# Fitting a nanobody to an MmcQ-like protein

A phenylalanine on a loop is the landmark of this site on the target, an MmcQ-like protein. The site also takes in a helix bearing both acidic and nonpolar side chains.

Target sequence: MTRDEVIAWCLAQPGAVETYPFGEHVLVVKVTGKAFAYIGFAENSIALRCGVTAEEAAAVRARHPDAMRPMGYQSRHGWNTITLDSSIPDAELQELLAASYDHARS

Starting nanobody (VHH): QVQLVESGGGLVQAGGSLRLSCAASGRTDSIRIMAWFRRAPGKEREFVAAIIWSSGATYYTDSVKGRFTISRDHAKNTVSLQMNSLRPEDTAVYYCAAYEYDSSRDVLLWSWGQGTRVTVSA

In silico complex, binder last:
Amino acid sequence: MTRDEVIAWCLAQPGAVETYPFGEHVLVVKVTGKAFAYIGFAENSIALRCGVTAEEAAAVRARHPDAMRPMGYQSRHGWNTITLDSSIPDAELQELLAASYDHARS
Amino acid sequence: QVQLVESGGGLVQAGGSLRLSCAASGRTDSIRIMAWFRRAPGKEREFVAAIIWSSGATYYTDSVKGRFTISRDHAKNTVSLQMNSLRPEDTAVYYCAAYEYDSSRDVLLWSWGQGTRVTVSA
């Protein structure tokens, strides 16, 4: 999936709202006031919640170690940064997007 | 910046159809995504549909899937929304939007049309 496709997919989710709390270079898509996707412009990367713990996030990263890395301190709450380099199959990336959205909704 | 002009709104009975059109002008080579949003009375603006300008891939909010079709005419820089099986809850002002690259600030951002009103009577 391209960044443009990720943006359109996120906005199509029920209750999704685009926001720019950190300036215009990062799109933060929220539902119920909670972020579910960070979409970077400069690095062609996104950040998603891949669980609720650092261990869950690490398990997801282990599937794609060259495309995924911890999202700084947020990694202890399940967040990973993902480079959109096409190495992750589209179906798997959509599952990760859906899981992150479901975390923000719950 | 791109300039967006919507047309095709009106009054229609439930079960009827309308086709909205949006013409883009100005810096149209910067467009990445064309989309339709809507705002019902007393509600926040919500996403309806988008089309990826280069590939033609389409995305819809769940409440319009199977009833609405977004399409593009690349040569005319237009996007359309064919709205079938209209319901009273589809009543809203419909906004054309373009997600475009602003080279002066090196960012992507939305440009908005003025809106066209759609009223669906029971």

Numbering is sequential along each chain and follows no antibody scheme. Every structure and every effect on binding described here was computed rather than measured. Each round made one or more replacements in the running best, initially the starting nanobody.

## Round 1: I52K

Ile52 in CDR2 lay against Asp4 and Glu5 of the target helix. With lysine there, the design scored far below the start and had no reliable bound arrangement. A positive charge might seem suited to two acids, but the compact, branched shape of isoleucine probably mattered more.

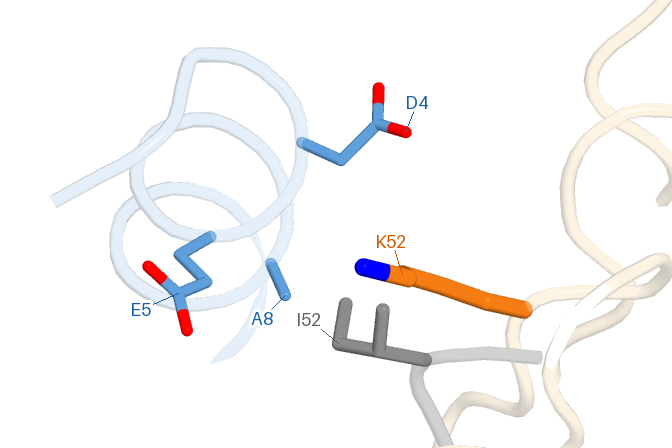
I52K, with the old side chain in gray, the new one in orange, and target Asp4, Glu5 and Ala8 in blue. In every panel, a dashed line is a polar contact in that particular model; a bond that most other predictions lack is treated as absent in the text.

## Round 2: V107R

Val107 in CDR3 touched Glu24 and His25 on a target loop. The modelled interaction got weaker with arginine. Arg107 formed a salt bridge to target Glu24 but left His25, suggesting that a smaller nonpolar side chain fitted this loop better.

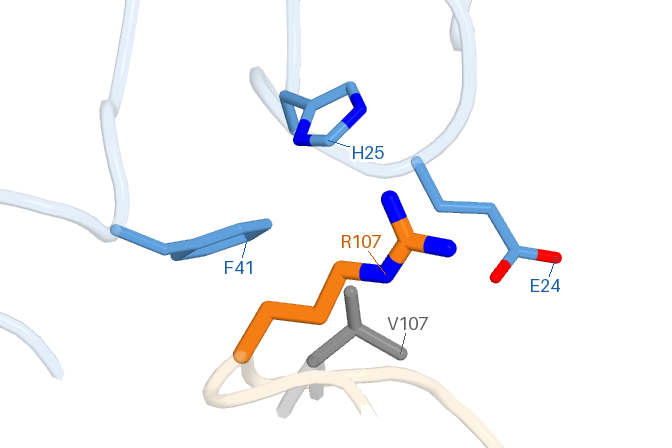
V107R beside target Glu24, His25 and Phe41.

## Round 3: I33Y/I52N

Ile33 in CDR1 contacted target Asp4 and Ile7, while binder Ile52 met target Asp4 and Glu5. Replacing both was predicted to be very harmful, and the nanobody could not be placed with confidence. Added bulk at 33, added polarity at 52, or both may have spoiled the fit.

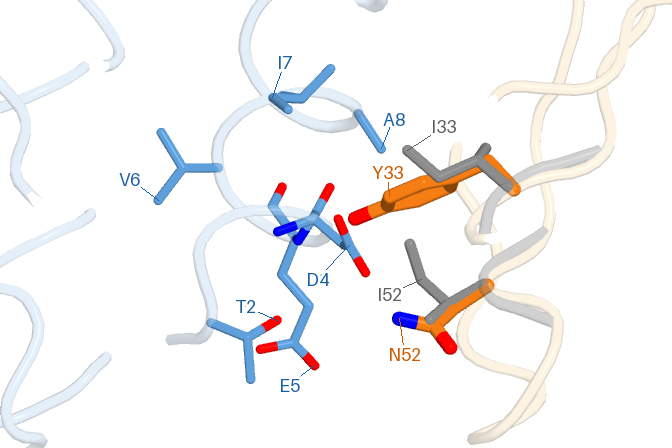
I33Y/I52N laid onto the earlier pose, with target Thr2 and Asp4 through Ala8.

## Round 4: I52W

Tryptophan took the place of Ile52, the CDR2 neighbour of target Asp4 and Glu5. The variant scored far below the running best. No dependable pose emerged, so the idea that this spot had little room for a longer side chain remained an inference.

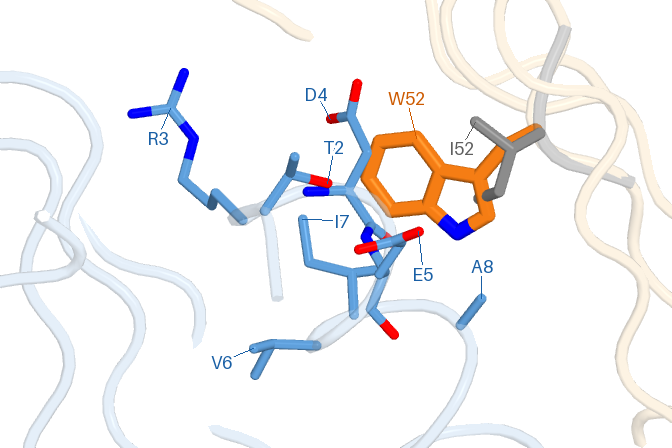
I52W superimposed on the earlier pose, with target Thr2 through Ala8.

## Round 5: I33V

This replacement trimmed one carbon from Ile33, which spanned target Asp4 and Ile7. The modelled interaction became much weaker. Val33 still touched the aspartate but no longer reached target Ile7, so that nonpolar contact was probably valuable.

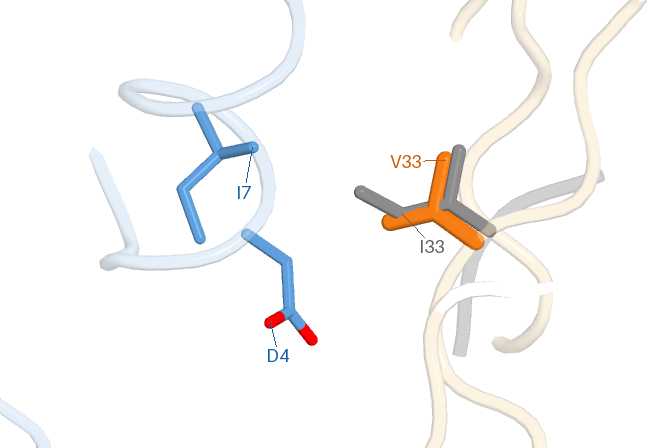
I33V with target Asp4 and Ile7.

## Round 6: S55N/D106G

Ser55 in CDR2 had no lasting contact, and Asp106 in CDR3 only grazed target His25 and Phe41. The pair of replacements scored above the start and became the running best.

Asn55 hydrogen-bonded to target Glu5, while Gly106 remained a marginal contact. The new bond may have helped, as may removing a negative charge near an acidic surface, but the two effects were not separated.

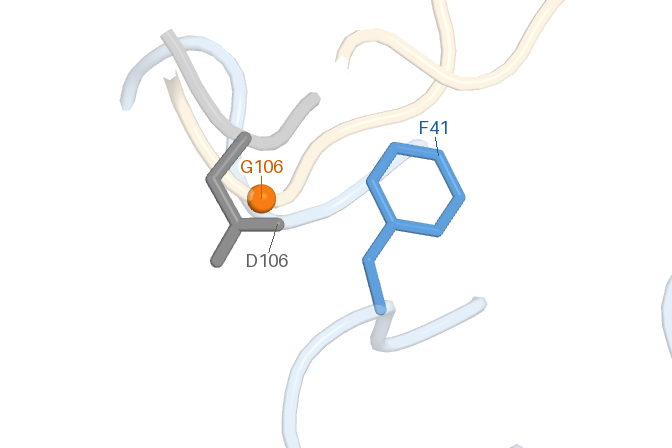
D106G near target Phe41.

## Round 7: W53S

Trp53 in CDR2 had no consistent partner on the target. Serine was predicted to be harmless but offered no gain and was not kept. It too stayed clear of the target, suggesting that the ring contributed little. Elsewhere, framework Arg45 gained a salt bridge to target Glu18.

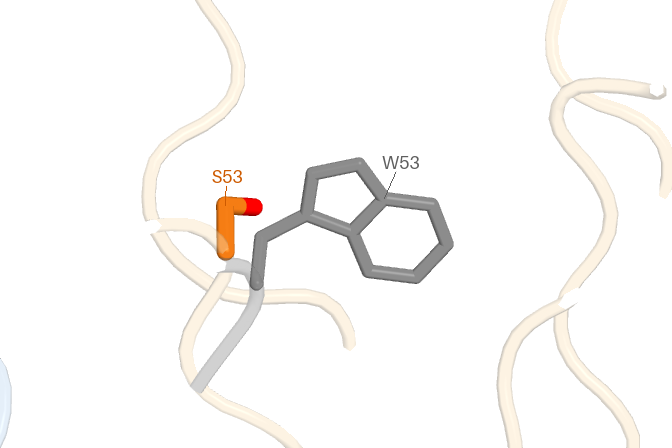
W53S, with no target residue close enough to draw.

## Round 8: L109R

Leu109 in CDR3 made no stable contact with the target. With arginine, the modelled interaction got stronger, and the replacement was carried forward.

Arg109 formed a salt bridge with target Glu24, and binder Arg105 gained a backbone hydrogen bond to target His25. Unlike the arginine at 107, this one reached the acid without giving up an existing contact, which may explain the difference.

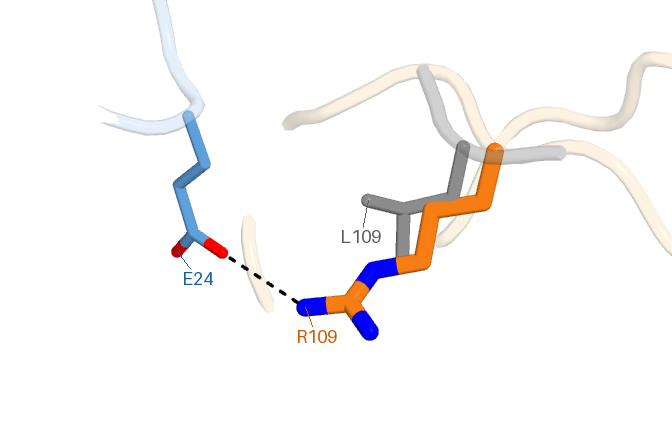
L109R with target Glu24.

## Round 9: W110Y

In the running best, Trp110 of CDR3 hydrogen-bonded to Glu18 on a target strand. Tyrosine scored far below it. The new ring rested against target Leu11 and Glu18 without that bond, and the backbone bond to target His25 shifted from binder Arg105 to Gly106. The larger indole and its NH probably offered a geometry that tyrosine could not copy.

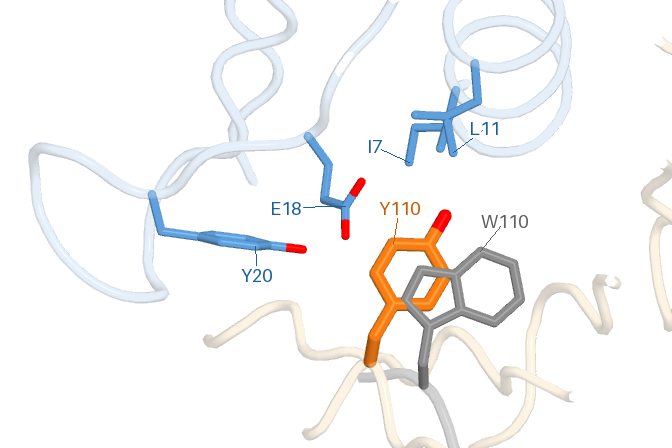
W110Y among target Ile7, Leu11, Glu18 and Tyr20.

## Round 10: R32S/I33L

In CDR1, Arg32 formed a salt bridge with target Asp4, despite lying near the like charge of target Arg3. Its neighbour Ile33 touched target Asp4 and Ile7. The double replacement was predicted to be strongly harmful.

Ser32 made only a hydrogen bond to the aspartate, and Leu33, like valine earlier, missed target Ile7. CDR3 also lost polar links to target Glu18 and Glu24. Either replacement could have been responsible.

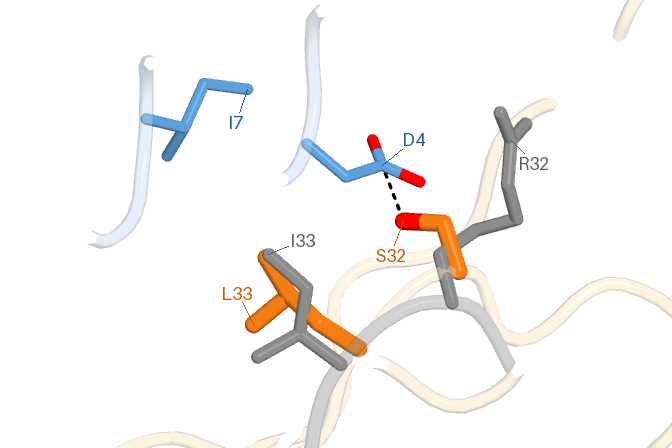
R32S/I33L with target Asp4 and Ile7.

## Round 11: Y59K

Tyr59 in CDR2 covered Glu5, Ala8 and Trp9 of the target helix. Lysine made the modelled interaction much weaker. It lay along target Ala8, Trp9 and Ala12 without pairing with Glu5. A flexible, charged chain was probably a poor substitute for a ring on this largely nonpolar patch.

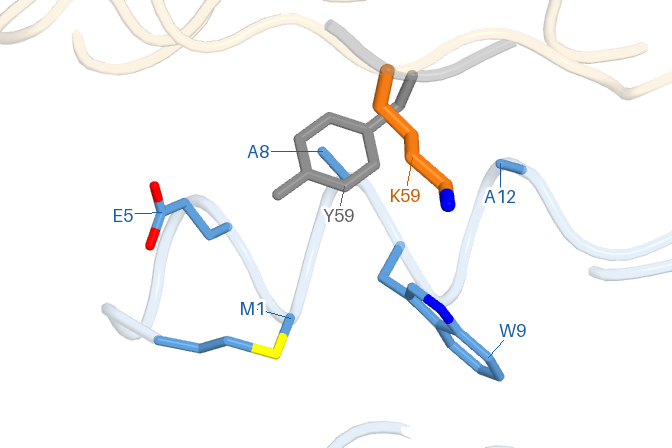
Y59K with target Met1, Glu5, Ala8, Trp9 and Ala12.

## Round 12: Y99L

Tyr99 in CDR3 leaned on target Ile7. Leucine was predicted to be helpful and joined the running best.

Leu99 contacted target Phe41 instead, and the wider interface shifted. Binder Arg45, Asp62 and Val107 picked up target Glu18, Pro14 and Ala42, respectively, while some contacts with target Glu5, Glu24 and His25 lapsed. The smaller side chain may have let the nanobody settle more favorably.

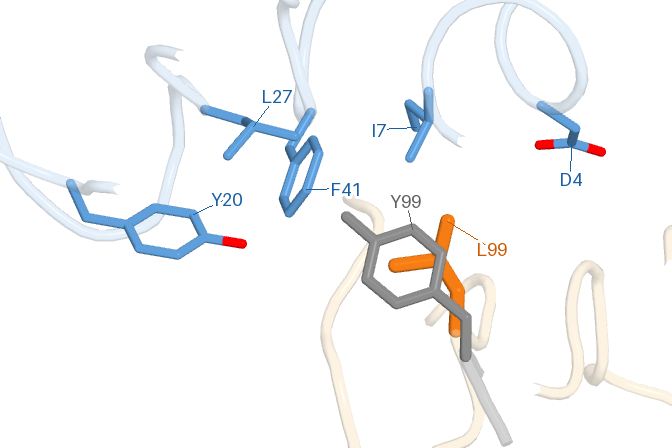
Y99L among target Asp4, Ile7, Tyr20, Leu27 and Phe41.

## Round 13: V107I

Binder Val107 now sat against target His25 and Ala42. Isoleucine scored about level with it, so valine stayed. Ile107 added target Glu24 and Phe41 to those contacts, but binder Trp110 lost touch with the phenylalanine, perhaps cancelling the gain.

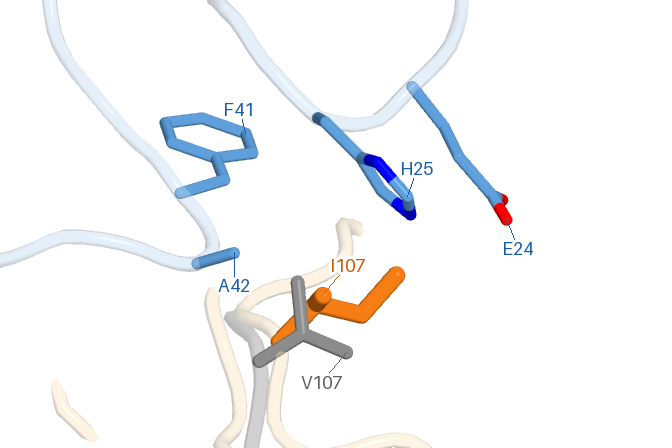
V107I with target Glu24, His25, Phe41 and Ala42.

## Round 14: S104V

Ser104 in CDR3 had no regular target contact. Valine left the modelled interaction essentially unchanged and was not retained. It likewise found no partner, and the loss of the salt bridge from binder Arg105 to target Glu24 carried no evident cost.

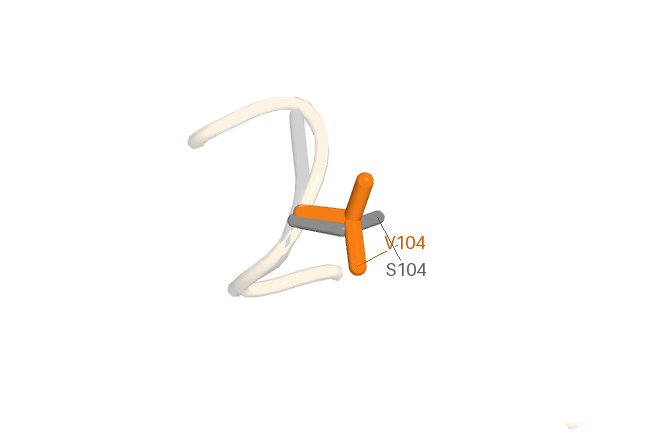
S104V, with no target residue within drawing distance.

## Round 15: Y59R

At this stage binder Tyr59 rested on target Ala8 and Trp9. The arginine variant scored far below the running best. Arg59 touched the same residues, so its own contacts did not explain the drop, although those gained in round 12 with target Pro14, Phe41 and Ala42 disappeared. Together with lysine, it suggested that this patch preferred an aromatic ring to a positive chain.

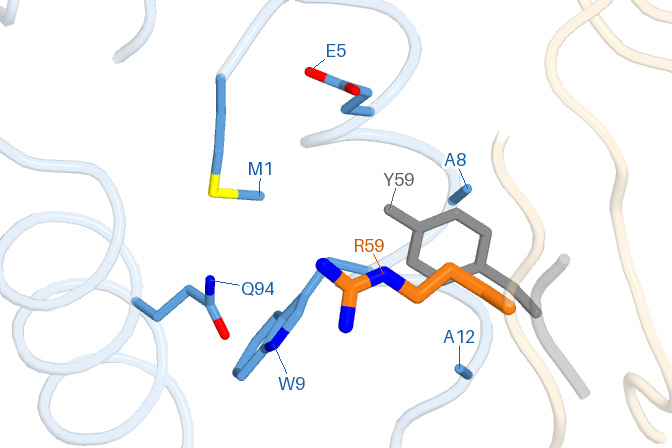
Y59R with target Met1, Glu5, Ala8, Trp9, Ala12 and Gln94.

## Round 16: R32N/N55S

Binder Arg32 paired with target Asp4, and binder Asn55 hydrogen-bonded to target Glu5. The modelled interaction got far weaker when both were replaced.

Asn32 hydrogen-bonded to the aspartate without a charge pair, and Ser55 merely brushed the glutamate. As in round 10, losing the salt bridge was a plausible cause, but Arg32 was never replaced alone.

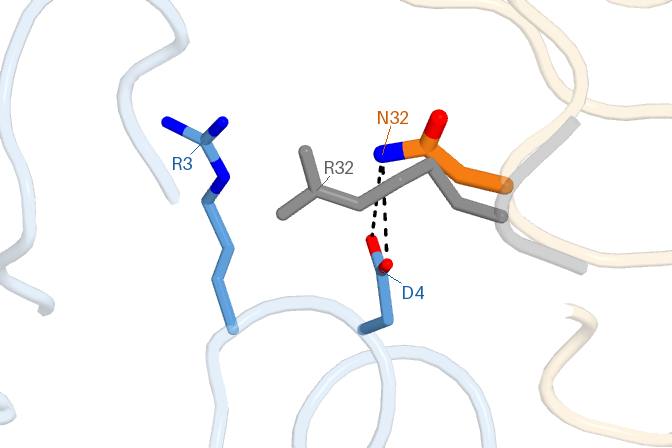
R32N beside target Arg3 and Asp4.

## Round 17: Y101F

Tyr101 in CDR3 had touched target Phe41 at the start but no longer held a steady contact. Removing its hydroxyl was predicted to be harmless, with no benefit, and the running best stood. Phe101 also lacked a partner, the likely reason it mattered so little.

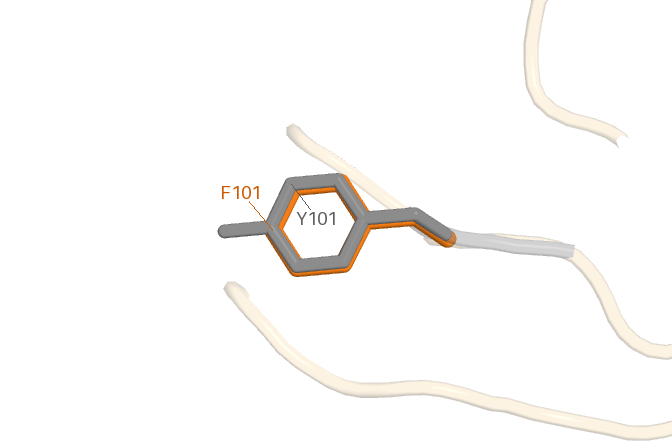
Y101F, with no target residue near enough to show.

## The resulting design

The best design overall carried S55N/Y99L/D106G/L109R. It scored far above the start and had a confidently predicted interface.

Final sequence: QVQLVESGGGLVQAGGSLRLSCAASGRTDSIRIMAWFRRAPGKEREFVAAIIWSNGATYYTDSVKGRFTISRDHAKNTVSLQMNSLRPEDTAVYYCAALEYDSSRGVLRWSWGQGTRVTVSA

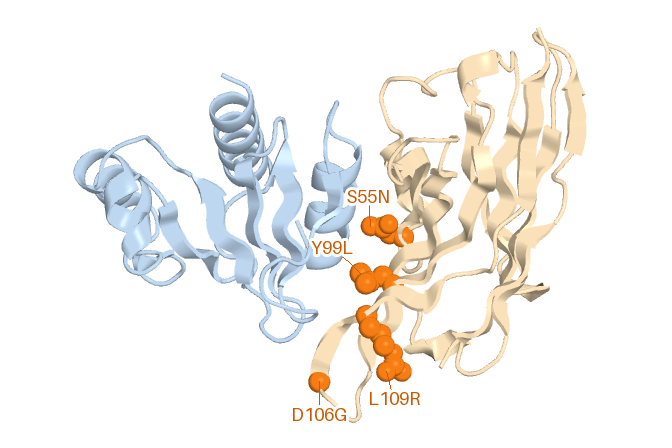
The whole final complex, with the target in pale blue, the binder in pale orange and side chains that differ from the start as orange spheres.

## What the predictions favored

Along the target helix, the predictions favored isoleucine at binder positions 33 and 52, and tyrosine at 59 over target Ala8 and Trp9. Binder Arg32 and Asn55 supplied polar partners for target Asp4 and Glu5, though the evidence for both came from paired replacements. Framework Phe47 covered target Leu11 and Ala12 but was never varied.

Around target Phe41 and the other loop residues, the preferred CDR3 had leucine at 99, valine or isoleucine at 107, and tryptophan at 110, which ended up hydrogen-bonded to target Tyr20. Binder Leu108, also untested, made a backbone hydrogen bond with the phenylalanine. Arginine was favored at 109, although in the final model it was binder Arg105 that paired with target Glu24.

The replacements to avoid were a shorter side chain at 33, a bulky one at 52, tyrosine at 110, and positive charges at 52, 59 or 107. Acidic as this site was, the predictions rewarded an added positive side chain only where it displaced no existing packing.